Mutating a minibinder against an HPt domain-containing protein

The target was an HPt domain-containing protein from Spirochaetota, possibly a single domain of it.

Target sequence: MEHFDKIALIKRVKNNDSLLSKLIEIAKEDIPEDIKTLEIQFKNAEYSKMKETAHSIKGTGLNMSFDYLAEIALELEKINETEYNSIPELITSLKNEFALLLKEL

Starting binder sequence: DEEELEEIRRTLRRFRRAAINLLFRVSDADEEFEEEGGDEELLEFLEELKDILEDLIEVFREFERVVEELA

In silico complex, binder last:
């Protein structure tokens, strides 16, 4: 699994460089905003809303072929109450994965 | 009114994200039909739809920017 499967994304946009650049710029803006929202929702114990935000991050990741990011977001989306102690680590993983993605974009 | 501007911004963002999601759904369908030897008219329609969605995404993005500058 790659952090960013650029070849897959290029194929999906049929080599449209203008569209690819726009989608990358949008993702660079959306993902950190969503992570911030998710973190606030966690701190407020709004777990249902937190899972909705995780679903959105997963959607962006799947669209953009950010497969590692999407996998972490899926874990947050489906987390059980017995695992809530791991949420801070998963949020940290999201932030670290996004930082790695920025180096490849 | 700042509350109204923020609601407009959130709504524009929601539409932009939906358009992006639809763009990828249409792109996946276009590729699937192309591999299966789909009808040329259908493939051409899907390509036109992707172009429209791309323009729509840009329009919503511009509107979001304008609303942000007003706030």
């Amino acid at each position: 699994m790659e952090h960013f499967d650029k070849i897959a994304l290029i194929k999906r946009v049929k080599n449209n460089d203008s569209l690819l650049s726009k989608l990358i710029e949008i993702a660079k803006e959306d993902i950190p905003e969503d992570i911030k929202t998710l973190e606030i929702q966690f701190k407020n114990a709004e777990y249902s809303k937190m899972k909705e935000t995780a679903h959105s991050i997963k959607g962006t990741g799947l669209n953009m072929s950010f497969d590692y990011l999407a996998e972490i977001a899926l874990e947050l989306e489906k987390i059980n109450e017995t695992e809530y102690n791991s949420i801070p680590e998963l949020i940290t993983s999201l932030k670290n994965e996004f930082a790695l993605l920025l180096k490849e974009l | 009114d700042e509350e109204e501007l923020e609601e407009i911004r959130r709504t524009l963002r929601r539409f932009r994200r939906a358009a992006i999601n639809l763009l990828f759904r249409v792109s996946d369908a276009d590729e699937e039909f192309e591999e299966e030897g789909g009808d040329e008219e259908l493939l051409e329609f899907l390509e036109e739809l992707k172009d429209i969605l791309e323009d729509l995404i840009e329009v919503f993005r511009e509107f979001e920017r304008v609303v942000e500058e007003l706030a």

All structures here were predicted, and every change in binding was computed from them rather than measured.

1. The first trial made R61H in helix 2 of the binder, and the mutant was expected to be a stronger binder than the starting design. The arginine had formed salt bridges with target E25 and E29 and rested against target I26. Histidine kept the I26 contact, lay against E25 and hydrogen-bonded to target K22 and E29, while binder R16 also reached I26. A compact, mostly neutral ring may have suited this mix of acidic and basic neighbours better than a long cation. The mutant became the template, the best design so far and the one on which further mutations were made.

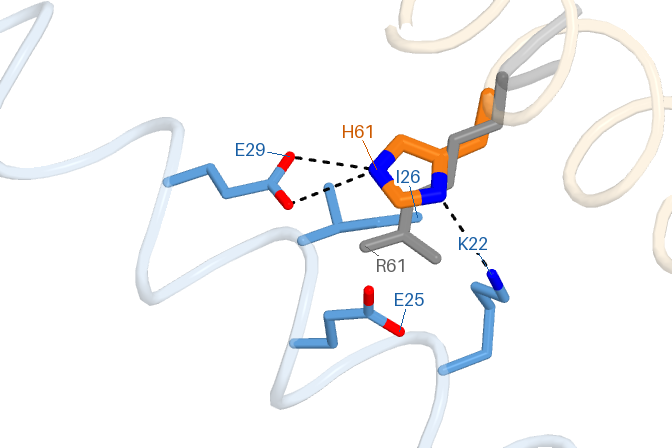
R61H, with the old side chain in gray, the new one in orange, and target K22, E25, I26 and E29 in blue. Only one of the repeated predictions is pictured each time, with dashes for its possible hydrogen bonds; the discussion ignores those that don't recur across predictions.

2. R13K, in helix 1, left the design about level with the template by the score. Arginine had spread its salt bridges over target D30, E33 and D34, whereas lysine paired only with E33. The full network therefore seemed to matter little, at least with a positive charge still facing this acidic patch. The template kept R13.

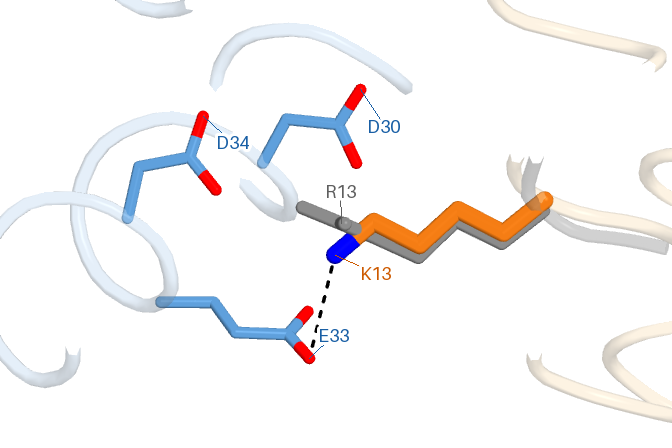
R13K beside target D30, E33 and D34.

3. With R16Y and L23F together in helix 1, the design was superior by the score. Binder Y16 kept the arginine's contact with target I26 and replaced its salt bridge to target D30 with packing and a hydrogen bond, as a ring tipped with a hydroxyl can. Binder F23 lay against target L19, as the leucine had. Elsewhere, binder F24 gained target V13 and binder H61 settled against target K22, although binder E34 lost its salt bridge to target K14 and binder E62 came near the like charge of target E25. The aromatic rings may have filled the interface better, but neither could be credited alone. Both entered the template.

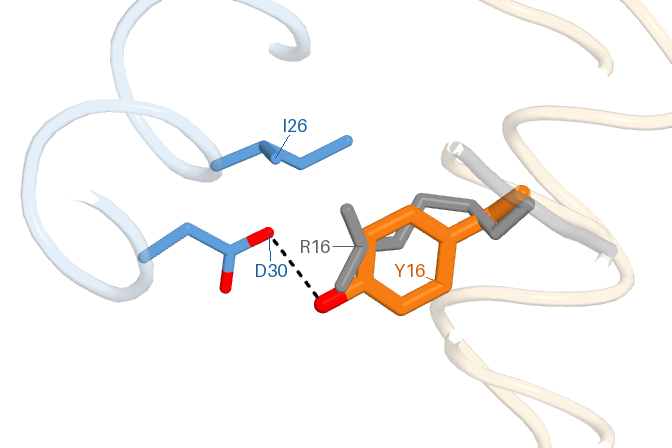
R16Y beside target I26 and D30.

4. After E54A in helix 2, the design was expected to bind about as well as the template. The glutamate had hydrogen-bonded to target N16 and touched target L19. Alanine gave up the hydrogen bond but still met L19, and binder F23 gained a contact with target V13. Either the bond was worth little or the new packing made up for it. The mutation was not kept from this trial.

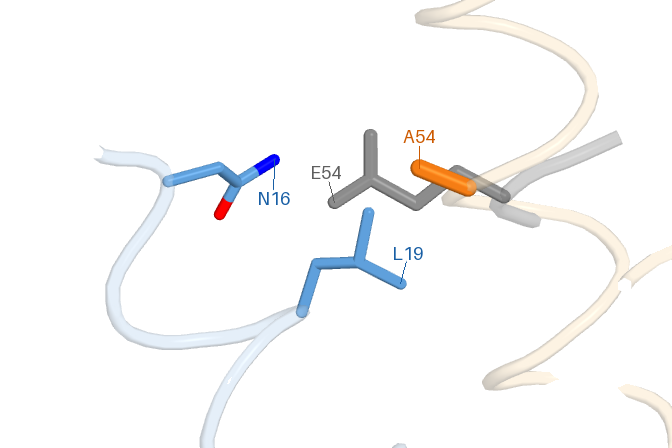
E54A with target N16 and L19.

5. L49R, also in helix 2, proved inferior by the score. Neither side chain had a lasting contact with the target. Farther along the helix, binder H61 lost its packing against target E25, and binder E62 no longer sat near that acid, but these shifts did not clearly explain the result. One possibility is that the leucine supported the binder's own fold, a job poorly suited to a charged side chain. L49 stayed.

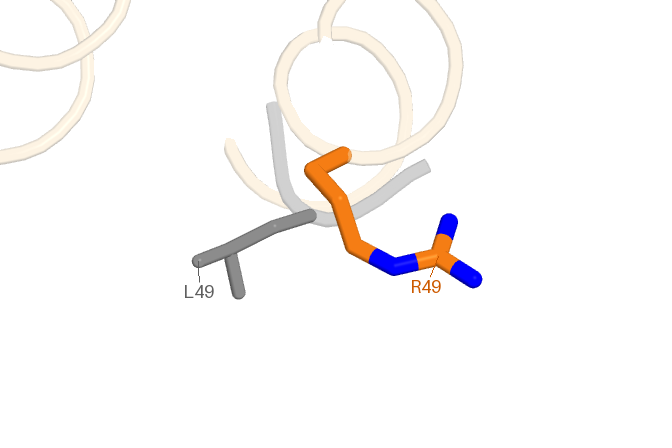
L49R, with no target residue near enough to be drawn.

6. This trial combined N21Y and F24V in helix 1 with R65S in helix 2, and the result was expected to be a far weaker binder. In the template, N21 hydrogen-bonded to target N63, F24 nestled among target L9, R12, V13, L23 and N63, and R65 only grazed target E29. The mutant could not be placed on the target with confidence, so its contacts were unknown. Valine was probably too small to replace the phenyl ring, and tyrosine may have crowded the site of the asparagine, but their effects could not be separated. All three mutations were discarded.

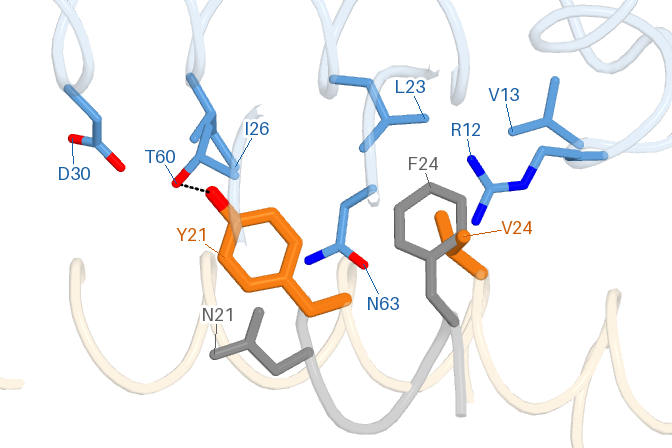
F24V and N21Y among target R12, V13, L23, I26, D30, T60 and N63.

7. E7R in helix 1, together with E54A and E62D in helix 2, gave a design that was expected to be a stronger binder. Position 7 made no stable contact with the target before or after. A54 again lost the hydrogen bond to target N16 and stayed against target L19. The shorter D62 held the glutamate's salt bridge to target K22 while no longer lying close to target E25. Binder F23 also gained target V13, I57 met target L19, and E58 hydrogen-bonded to target S18. In exchange, binder R13 stopped packing against target E33, and binder D30 lost its salt bridge to target K14. Since E54A alone had changed little, relief of repulsion at position 62 was a plausible cause, though no variant isolated it. All three mutations were carried forward.

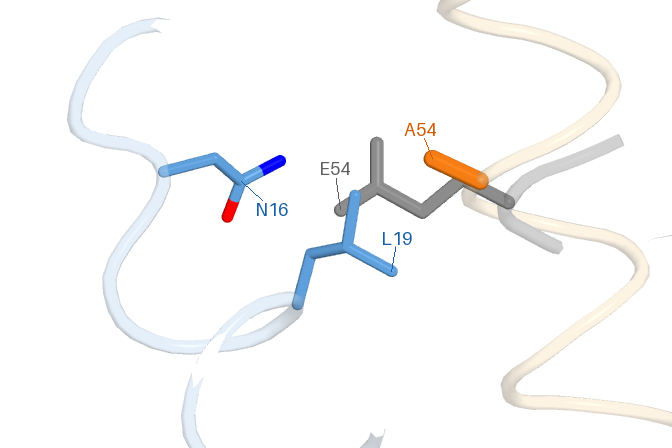
E54A next to target N16 and L19.

8. The pair Y16H and R65G was far inferior to the template by the score. Binder Y16 had covered target I26 and D30 and hydrogen-bonded to the latter, and in this template R65 formed a salt bridge with target E29. No reliable arrangement of the mutant complex emerged. Histidine may have lacked the reach of tyrosine, while glycine removed a charge and could have loosened the end of helix 2. Either or both might have been responsible, and neither was kept.

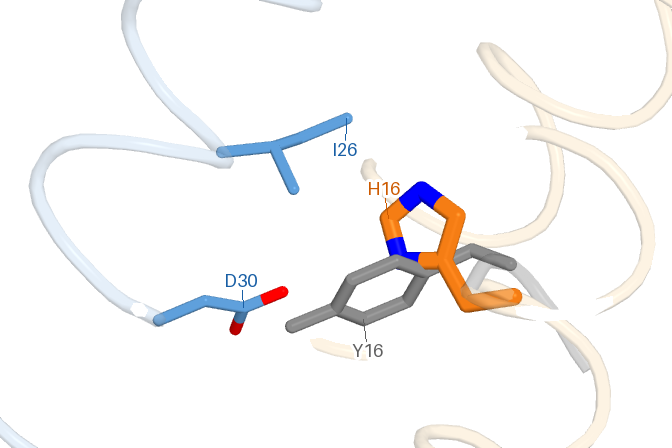
Y16H with target I26 and D30.

9. F23M, alone in helix 1, was expected to make a weaker binder. The phenylalanine had spanned target V13 and L19. Methionine touched only L19, and binder I57 lost its own contact with that leucine. Hydrophobicity alone was apparently not enough here, and a broad, rigid ring seemed to cover this nonpolar patch better than a flexible chain. The template retained F23.

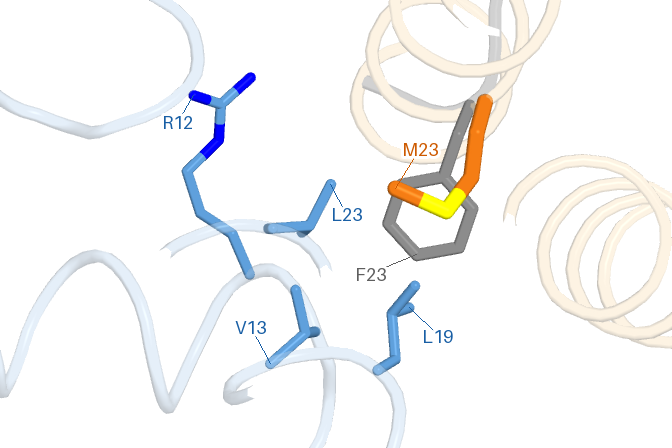
F23M among target R12, V13, L19 and L23.

10. Combining R13K with E34Y, both in helix 1, made no real difference by the score. Lysine kept the salt bridges to target D30 and E33 but not the one to target D34. Binder E34 had only brushed target K14, and the tyrosine found no consistent partner, which suggested that position 34 lay too far toward the edge for a ring to help. The template was unchanged.

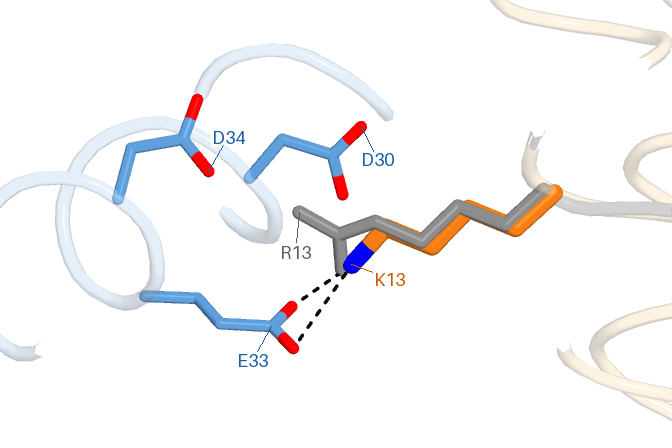
R13K facing target D30, E33 and D34.

11. The H61V mutant was expected to be neither a stronger nor a weaker binder than the template. Valine kept contact with target K22 but lost the histidine's hydrogen bonds to target K22 and E29 and its packing against target E25 and I26. Binder E58 gained a salt bridge to K22 and packing against target S18, and binder K50 hydrogen-bonded to the backbone of target R12, while binder R13 lost its salt bridges. The gains and losses may have cancelled. It was also possible that the first trial had owed more to removing arginine than to adding histidine. H61 remained.

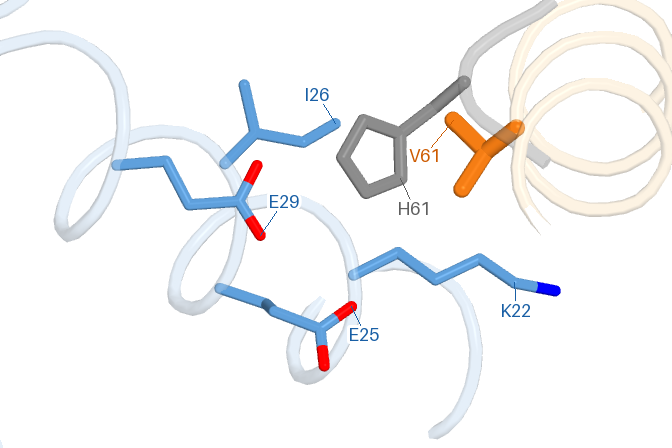
H61V with target K22, E25, I26 and E29.

12. When F24E in helix 1 was paired with K50I in helix 2, the design was expected to be a much weaker binder. Of the phenylalanine's target partners, L9, R12, V13, L23 and N63, glutamate kept only R12. Binder K50 had sat near the like charge of target K14, which isoleucine scarcely reached. Binder Y16 lost its packing against target D30, and binder D28 and E47 lost salt bridges to target R12 and K14, respectively. New contacts, from binder I20, F23 and D30 to target N63, R12 and K14 in turn, did not compensate. Putting a charge into a largely nonpolar site was the likeliest cause, although F24E was not tested alone. Both mutations were dropped.

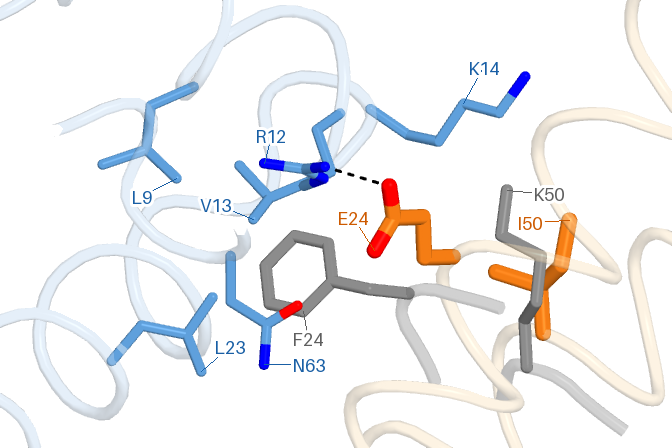
F24E and K50I among target L9, R12, V13, K14, L23 and N63.

13. K50L, in helix 2, was superior to the template by the score. Where lysine had placed a positive charge beside target K14, leucine packed against that residue. Binder D30 and E31 gained salt bridges to target K14 and K11, respectively, while binder E47 lost its bridge to K14. The benefit probably came from trading repulsion for nonpolar contact with the long side chain of the target lysine. Isoleucine had removed the same charge in trial 12, but it made little contact, and F24E could have masked any benefit. K50L joined the template.

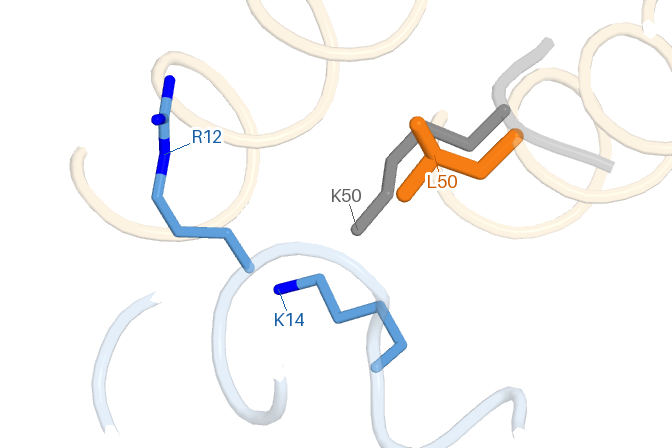
K50L beside target R12 and K14.

14. On the new template, R13K was expected to leave binding much the same. Lysine paired with target D30 and E33 and gave up the arginine's bridge to target D34. Its small charged tip cannot span as many acids as a guanidinium group, but that seemed to cost little. R13 was retained.

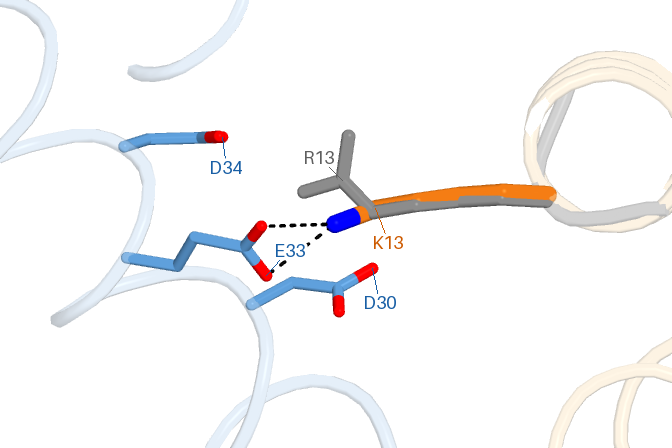
R13K near target D30, E33 and D34.

15. E58T in helix 2 came out about even by the score. The glutamate had lain along target K22, and the shorter threonine made only glancing contact with it. Binder H61 and D62 also engaged that lysine, which may have made position 58 dispensable. The mutation was not adopted.

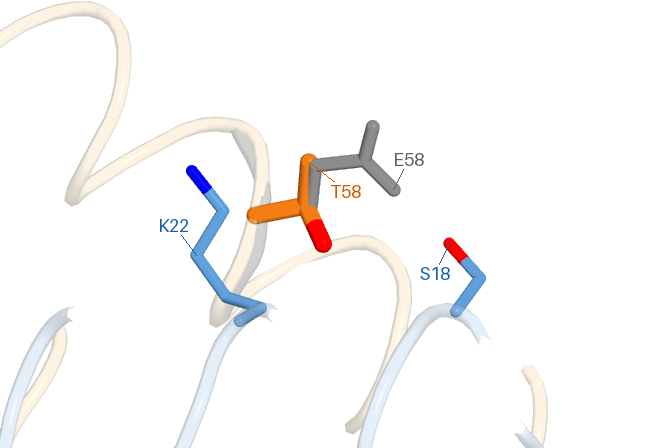
E58T with target S18 and K22.

16. R13K with A71I was neither superior nor inferior by the score. Lysine again bridged to target D30 and E33 without reaching target D34. Position 71, at the binder's C-terminal end, had no persistent contact with the target as alanine or isoleucine, so the added bulk apparently had nothing to act on. Neither mutation was kept.

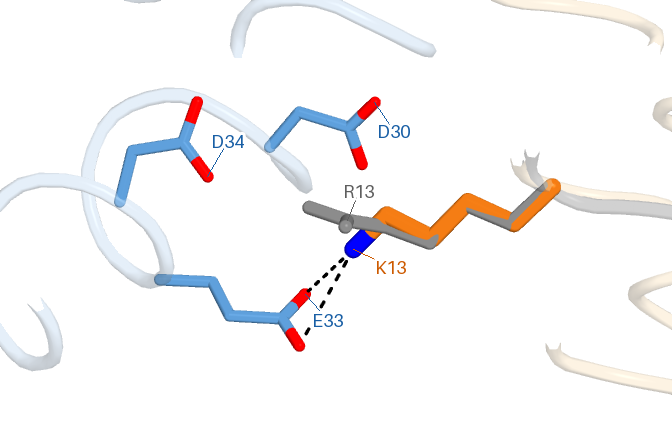
R13K alongside target D30, E33 and D34.

The best design was the template from trial 13, carrying E7R, R16Y, L23F, K50L, E54A, R61H and E62D. It was expected to be a far stronger binder than the starting design, and its interface was predicted with confidence.

Final binder sequence: DEEELERIRRTLRRFYRAAINLFFRVSDADEEFEEEGGDEELLEFLEELLDILADLIEVFHDFERVVEELA

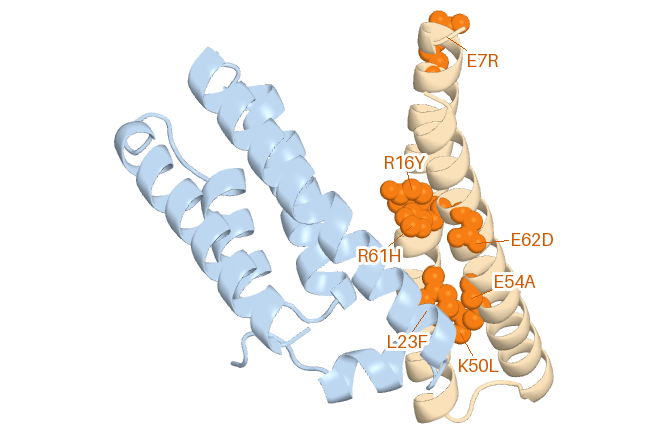
The whole final complex, with the target in pale blue, the binder in pale orange and the side chains that differ from the start as orange spheres.

Against this target, the predictions favored a nonpolar, aromatic face on binder helix 1. F24 sat among target L9, R12, V13, L23 and N63, F23 covered target V13 and L19, and I20 met target L23 and I26. Y16 lay on target I26 with a hydrogen bond to target D30. Only at position 23 was the ring's value shown by a single mutation, while the evidence at positions 16 and 24 came from combinations. Complementary charges flanked this face, with binder R13 and R17 toward the acids around target D30 and D34, and binder D28, D30 and E31 toward target K11, R12 and K14. Position 13 accepted lysine as readily as arginine.

On helix 2, the predictions favored leucine at position 50 against target K14 and a compact residue, histidine or valine, at position 61 near target K22. A short acid at position 62, pairing with K22 while staying clear of target E25, may also have helped, and positions 34, 54, 58 and 71 of the binder tolerated the changes tried. The predictions argued against methionine at position 23, lysine at 50 and arginine at 49, even though that last position lay outside the interface. The largest predicted losses came with combinations that put a small or charged residue at position 24, or that replaced Y16 while introducing glycine at position 65.